# Nanobody variants against nucleoside-triphosphatase THEP1

Target, nucleoside-triphosphatase THEP1 from Rhodobacterales: MTLGYILAETRGEADRLLAELAARLQGEGRVVAGVVQSRAPSPGAHPCDMELAVLPEGPEIGISQRLGGGARGCRLDPASLEDAAVAVSARLSAGAEVLILNKFGAHEGSGRGFCPVLALALEQGIPALTAVNPRNLESFLAFTGGLETRLEADAHALHAWVEAALAR

Starting nanobody, numbered sequentially: EVQLQASGGGLVQPGGSLRLSCAASGITVSTVIMSWYRQAPGKQREVVATIFGSGTTIYQDSVEGRFTISRDMAKNTVYLQMNSLKPEDTAVYFCNARDFQSGLSQYWGQGTQVTVSS

Predicted structure:
């Protein structure tokens, strides 16, 4: 059982790497569960708008809610997040080989969001990969308790790590 | 309130065995993730063994095959059986409980010293 992560230091890079990894693994015949970013925010859009694709075959969902003026950050839509987590958990139980989650964010740092999905993958020995913003790293390491592996933000390194974890 | 009481440490010769115990109250050991960590002088605390609510176990590579984590549900206690002990295993050992369903609550026991020396 292994859990890999990359630090999301460059805007959009981790999202692209994880979405591309998921597509590559699916094209190679792997059963991939998880959530990846399906659309980068456009210029001029509300800063909190985002869409995620639930793997392997949708749906696309919005999981951000806008906060009022003066509020710090974006609030996750709990209903959409719960629906996605249920779908991903079901796909893990149905025989997914790899879990890819687009990020471990502030919601996960409080023990919500996709934390139960990550815990399930760890327990079942399913290789899991996510991205962590540096500001959430301390919370992530507290969650993982030393079970994690830091990976380079590099498409080849990520794919090689997944294949090695699957060969075990 | 949640309490974890670790015990069973001591001085042992290389190749010897010890069994650590972690008695829990305020939580049920089968509903959380239980782990043993160790901290050697001057080093960071590291996880050595974990048992999930389902009973699934995982180990740090350096202890796999020598250490066994287990639990007794009736006593609400988690154990670490340490065989073939090496000087490198000398550390303070801590038990830990994590509950991913209660806002990522984490609890630590007091440490118990394990010393492996000839």
């Amino acid at each position: 059982m292994t859990l890999g992560y990359i630090l999301a230091e460059t805007r959009g890079e981790a999202d692209r790497l994880l979405a591309e990894l998921a597509a590559r693994l699916q094209g190679e015949g792997r059963v991939v569960a998880g959530v990846v970013q399906s659309r980068a925010p456009s210029p001029g859009a509300h800063p909190c708008d985002m869409e995620l694709a639930v793997l392997p075959e949708g749906p696309e969902i919005g999981i951000s809610q806008r906060l009022g003026g003066g509020a710090r950050g974006c609030r996750l839509d709990p209903a959409s997040l719960e629906d996605a987590a249920v779908a991903v958990s079901a796909r893990l139980s149905a025989g997914a080989e790899v879990l890819i989650l687009n990020k471990f964010g502030a919601h996960e740092g409080s023990g919500r969001g996709f934390c139960p999905v990550l815990a399930l993958a760890l327990e079942q020995g399913i290789p899991a990969l996510t991205a962590v913003n540096p500001r959430n790293l301390e919370s992530f390491l507290a969650f993982t308790g030393g079970l994690e592996t830091r990976l380079e933000a590099d498409a080849h390194a990520l794919h090689a790590w997944v294949e090695a974890a699957l060969a075990r | 309130e949640v309490q974890l009481q670790a015990s069973g440490g001591g001085l042992v010769q290389p190749g010897g065995s010890l069994r650590l115990s972690c008695a829990a109250s305020g939580i049920t050991v089968s509903t959380v993730i239980m782990s043993w960590y160790r901290q050697a002088p001057g080093k960071q605390r590291e996880v050595v063994a974990t048992i999930f609510g389902s009973g699934t176990t995982i180990y740090q590579d350096s202890v796999e095959g020598r250490f066994t984590i287990s639990r007794d549900m009736a006593k609400n206690t988690v154990y670490l059986q340490m065989n073939s002990l090496k000087p490198e295993d000398t550390a303070v050992y801590f038990c830990n409980a994590r509950d991913f369903q209660s806002g990522l609550s984490q609890y630590w026991g007091q440490g118990t010293q394990v010393t492996v020396s000839s």

All structures and binding outcomes here are computed predictions, not measurements.

## 1. T56A and L104V

The starting nanobody is the first reference. Its CDR2 Thr56 rests against the target's Glu123, and its CDR3 Leu104 against Phe143. My read on these mutations: probably no real difference in predicted affinity, so the reference stays. Ala56 still meets Glu123, Val104 only grazes Phe143 and target residues 109–111, and the binder's Ile58 loses contact with Leu147.

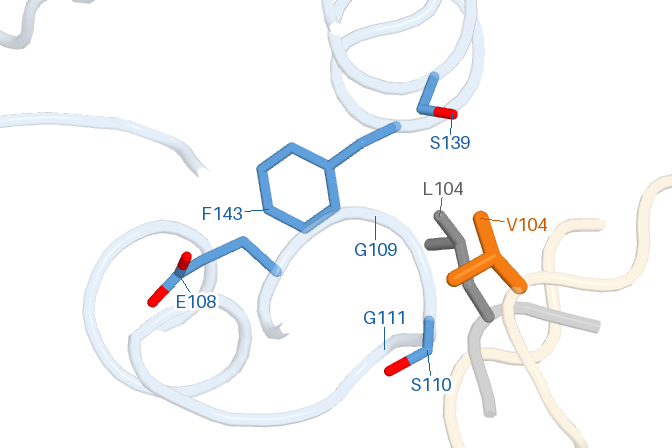
L104V, with the old side chain gray, the new one orange and target residues including Ser110 and Phe143 blue. The close-ups each come from a single predicted structure, whose polar contacts are dashed; the text follows the consensus of the predictions, so the two can differ.

## 2. L104F

An aromatic ring replaces the leucine that meets the target's Phe143. Under L104F, predicted affinity holds steady, and Leu104 stays. The ring adds contact with the target's Ala142, but the binder's Ile58 again leaves Leu147, which may offset it.

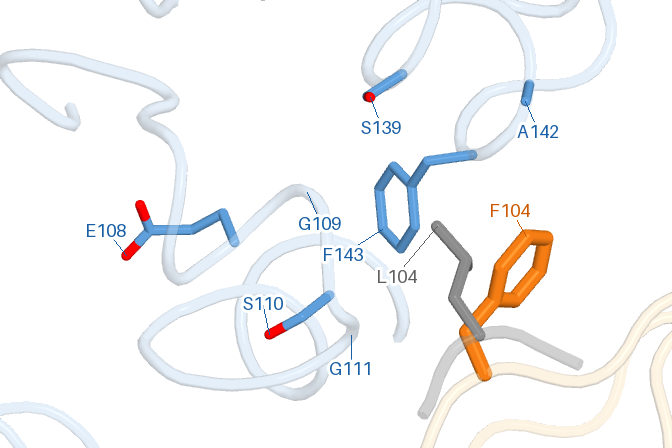
L104F beside target Ala142 and Phe143.

## 3. T50I and S54N

In CDR2, Thr50 skims the target's Leu147, while Ser54 hydrogen-bonds to Glu123 through both backbone and side chain. When these mutations enter the reference, modelled binding is weakened, and both are dropped. No reliable pose emerges, though disturbed bonding to Glu123 is one possible cause.

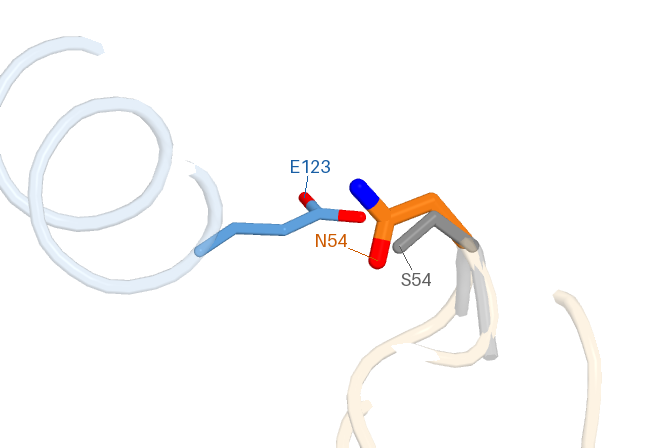
S54N overlaid on the reference pose, near target Glu123.

## 4. T56V, I58F and L104S

The binder's Thr56, Ile58 and Leu104 lie against the target's Glu123, Leu147 and Phe143, respectively. Due to these mutations, the predicted interaction is undermined, and none is kept. The binder's placement is uncertain. Serine may give up useful nonpolar surface, or Phe58 may be too bulky.

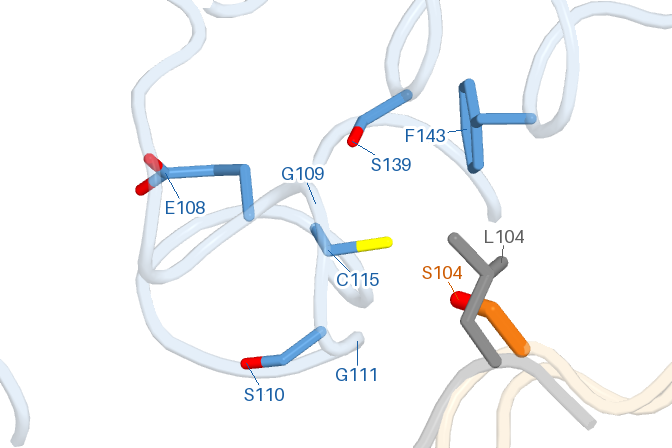
L104S near target Ser139 and Phe143.

## 5. F52W, F100L and L104V

Phe52 in CDR2 contacts the target's Leu122 and Glu123. In CDR3, Phe100 meets Ala119 and Phe143, and Leu104 also meets Phe143. My read on this trio: probably a large gain in predicted affinity. It becomes the reference.

The pose shifts. Trp52 spreads over the target's Ala119, Leu122, Phe143 and Leu147 and hydrogen-bonds to the Phe143 backbone. Leu100 sits against Ser110, Gly111 and Phe143, and Val104 moves to Glu138, Ser139 and Ala142. The binder's Ile33 now reaches Phe143 and its Thr56 reaches Ala119, while a backbone hydrogen bond from Thr57 to Glu123 appears as Ser54 loses its bond there.

Tryptophan plausibly suits this patch because it offers a broad nonpolar face and an NH donor, but no mutation can be credited alone.

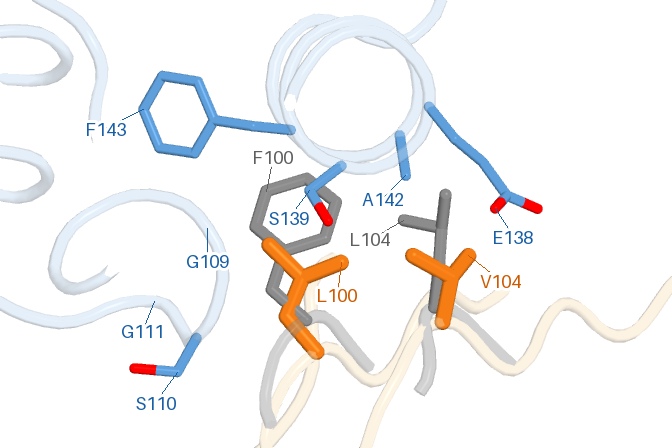
L104V and F100L, with the old binder overlaid on the new pose, near target Ser110, Ser139 and Phe143.

## 6. L100P

The binder's Leu100 lies against the target's Ser110, Gly111 and Phe143. Under L100P, predicted affinity goes down sharply, so leucine stays. The model finds no dependable pose. Proline has less reach and restricts the backbone, which may distort CDR3.

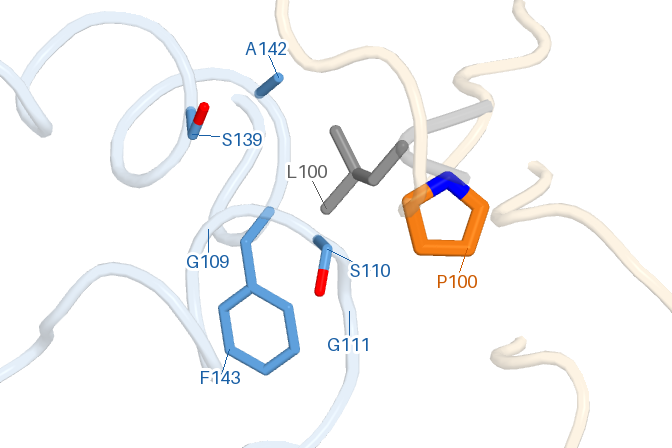
L100P overlaid on the reference pose, near target Ser110, Gly111 and Phe143.

## 7. L100T

The same leucine, between the target's Gly111 loop and Phe143, becomes small and polar. When L100T enters the reference, modelled binding is weakened, and it is set aside. Thr100 hydrogen-bonds to the target's Gly109 backbone but loses leucine's packing, and the binder's Trp52 slips off Leu122. The new bond apparently cannot repay the lost nonpolar contact.

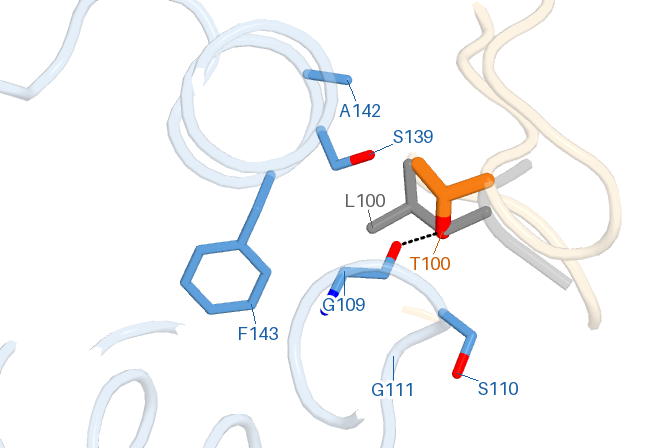
L100T beside target Gly109 and Phe143.

## 8. I58V

Ile58 in CDR2 now touches the target's Met1, Leu122 and Leu147. Due to I58V, the predicted interaction is reinforced, and this variant becomes the reference. Val58 keeps those partners and adds Glu123. Losing a methyl group may let CDR2 settle closer while staying nonpolar against the leucines.

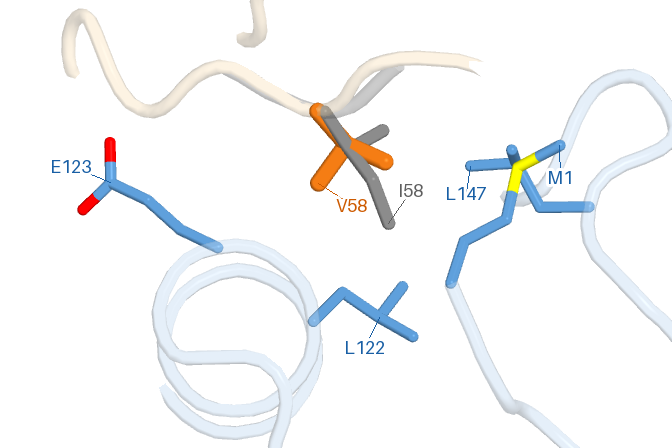
I58V among target Met1, Leu122, Glu123 and Leu147.

## 9. T57S and V104M

The binder's Thr57 backbone bonds to the target's Glu123, and Val104 sits against Glu138, Ser139 and Ala142. My read on this pair: probably a large loss in predicted affinity, so neither is kept. No trustworthy pose results. Methionine may be too long here, or serine may support the CDR2 backbone less well.

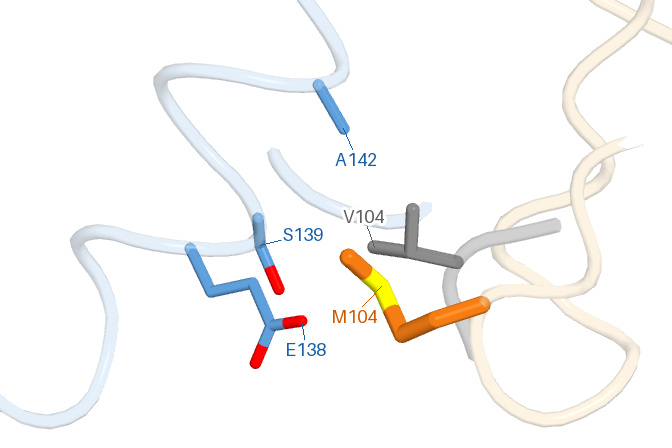
V104M beside target Glu138, Ser139 and Ala142.

## 10. Y59V and L100Y

Tyr59 in CDR2 brushes the target's Met1, while Leu100 contacts Ser110, Gly111, Ala142 and Phe143. Under these mutations, predicted affinity goes down steeply, and the reference stands. Both new residues keep the same partners, so the contacts do not explain the drop.

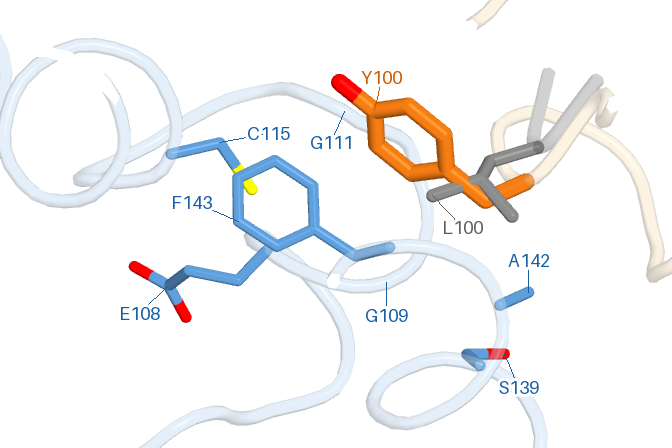
L100Y near target Gly111, Ala142 and Phe143.

## 11. I33V, T57R and V58F

Ile33 in CDR1 leans on the target's Phe143. In CDR2, Thr57 bonds to Glu123, and Val58 meets Met1, Leu122, Glu123 and Leu147. When all three mutations are introduced, modelled binding is greatly weakened, and they are discarded. The pose is unresolved. Crowding by Phe58 would fit the earlier preference for valine, but either companion could be responsible.

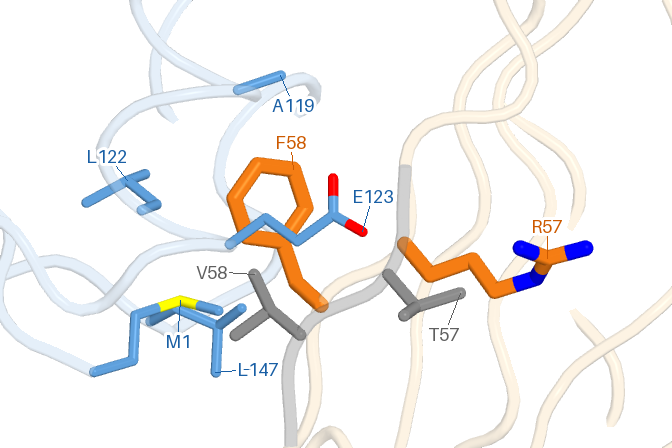
V58F and T57R near target Leu122, Glu123 and Leu147.

## 12. T56L, T57E and L100H

The binder's Thr56 touches the target's Ala119 and Glu123, Thr57 bonds to Glu123, and Leu100 lies against Phe143 and its surroundings. Due to these mutations, the predicted interaction is severely undermined, and none is carried forward. Without a credible pose, I can only suspect charge repulsion between Glu57 and Glu123, or a poor fit for Leu56 or His100.

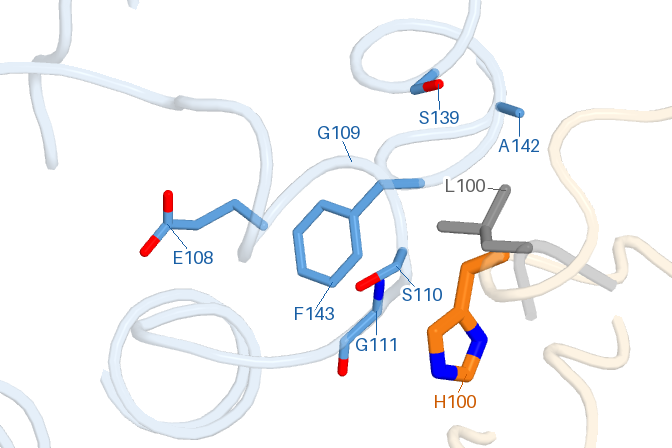
L100H overlaid on the reference pose, near target Gly111 and Phe143.

## 13. I33D

The binder's Ile33 presents a hydrocarbon side chain to the target's Phe143. My read on I33D: probably a large loss in predicted affinity, so isoleucine stays. The model cannot place this variant with confidence. Burying a carboxylate against a phenyl ring would likely cost both hydration and packing.

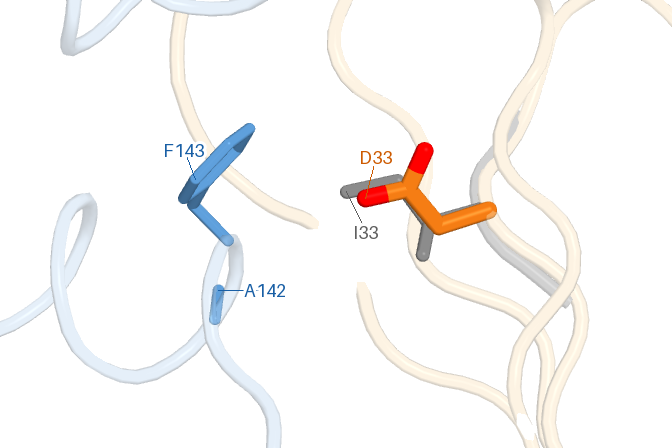
I33D overlaid on the reference pose, near target Ala142 and Phe143.

## 14. T56A and Y59N

In CDR2, Thr56 rests on the target's Ala119 and Glu123, and Tyr59 grazes Met1. Under these mutations, predicted affinity goes up, making this the reference. Ala56 and Asn59 keep the same partners, so the contacts leave the gain unexplained. Alanine may fit more easily against the target helix, but neither mutation is tested alone.

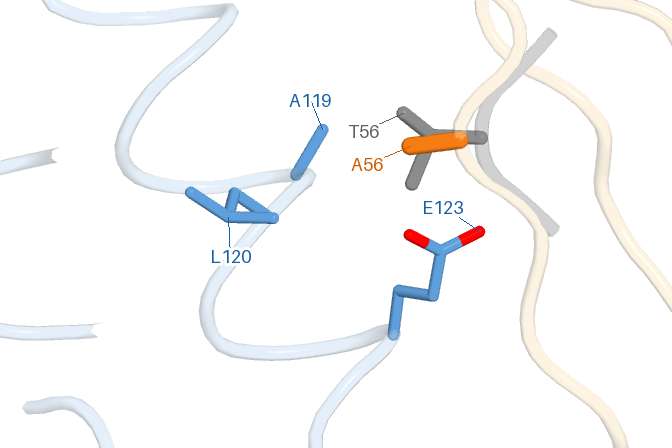
T56A beside target Ala119, Leu120 and Glu123.

## 15. A56K and L100Q

The binder's Ala56 sits against the target's Ala119 and Glu123, and Leu100 against Ser110, Gly111, Ala142 and Phe143. When this pair enters the reference, modelled binding is much weakened, and both are dropped. No convincing pose forms. Lysine could pair with Glu123 in principle but may lack room, and glutamine puts an amide where nonpolar packing seems preferred.

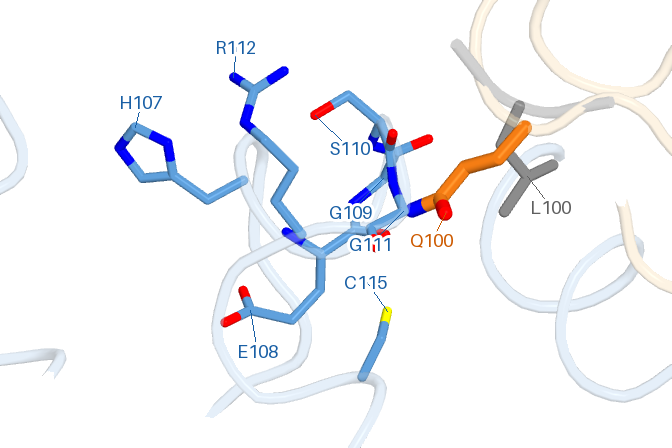
L100Q overlaid on the reference pose, near target Gly109, Ser110 and Gly111.

## 16. N59V, R98W and V104M

The binder's Asn59 skims the target's Met1. In CDR3, Arg98 lies against Ala142 and hydrogen-bonds to its backbone, while Val104 meets Glu138, Ser139 and Ala142. Due to these mutations, the predicted interaction is badly undermined, so the reference stays. The binding mode is uncertain, but losing arginine's bond and adding bulk around Ala142 are plausible causes.

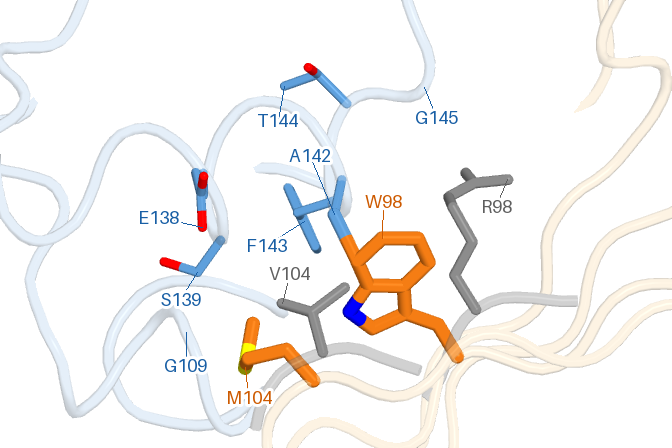
R98W and V104M near target Glu138, Ser139 and Ala142.

## 17. Q101N

Gln101 in CDR3 makes only glancing contact with the target's Ser110. My read on Q101N: probably no real difference in predicted affinity, and glutamine stays. Asn101 brushes the target's Ser110 and Arg112, suggesting an edge position where either amide serves.

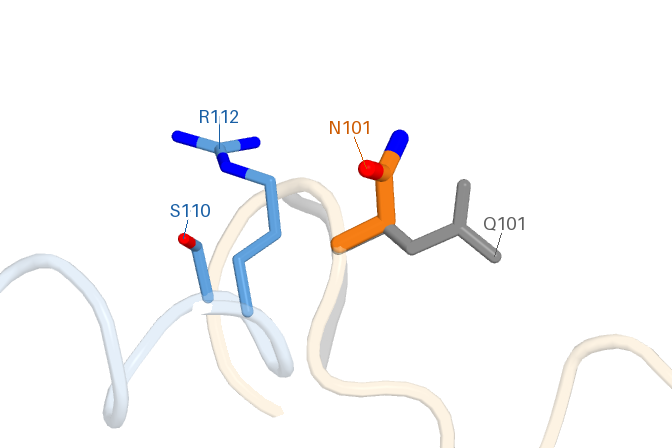
Q101N near target Ser110 and Arg112.

## 18. R98L and V104F

The binder's Arg98 bonds to the target's Ala142 backbone, and Val104 sits against the same helix. Under these mutations, predicted affinity goes down heavily, and neither is kept. No pose is well supported. Leucine cannot make arginine's side-chain hydrogen bonds, and Phe104, though tolerated in the starting pose, may not fit the shifted one.

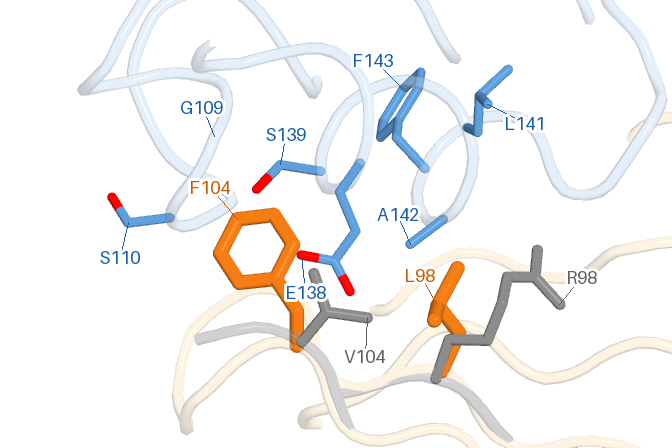
V104F and R98L overlaid on the reference pose, near target Ser139, Ala142 and Phe143.

## What the predictions favor

The best design is variant 14, carrying F52W, T56A, I58V, Y59N, F100L and L104V. It has a confident modelled interface and is predicted to bind far better than the start.

Final sequence: EVQLQASGGGLVQPGGSLRLSCAASGITVSTVIMSWYRQAPGKQREVVATIWGSGATVNQDSVEGRFTISRDMAKNTVYLQMNSLKPEDTAVYFCNARDLQSGVSQYWGQGTQVTVSS

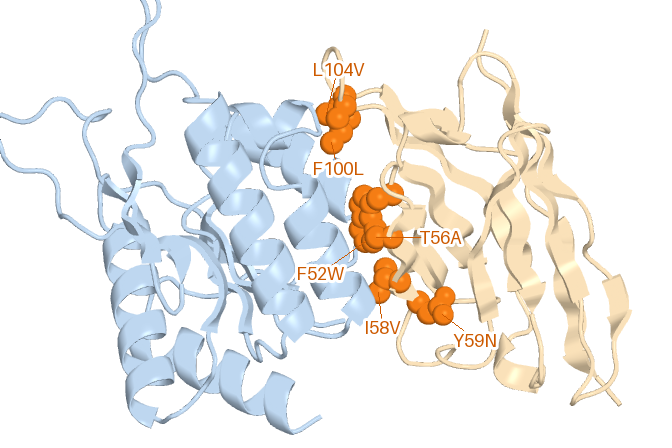
The final complex, with the target pale blue, the binder pale orange and side chains that differ from the start as orange spheres.

The predictions favor nonpolar cover for the target's Ala119, Leu122, Phe143 and Leu147. The binder's Trp52 spans all four, Ile33 and Leu100 flank Phe143, and Val58 and framework Val47 meet Leu147. Around this core, compact side chains appear to suit: valine rather than isoleucine at 58 and, less certainly, alanine at 56 and valine at 104.

Hydrogen bonds mostly go to the target's backbone: Trp52 to Phe143, Arg98 to Ala142, and framework Tyr37 and Asp61 to Gly145 and Met1, respectively. The binder's Thr57 uses its own backbone to bond to Glu123.

The clearest things to avoid are aspartate at binder position 33 and proline or threonine at 100. Bulky residues at 56, 58 or 104 in the shifted pose, and replacements for Thr57 or Arg98, also look unfavorable, though these are tested only in combination.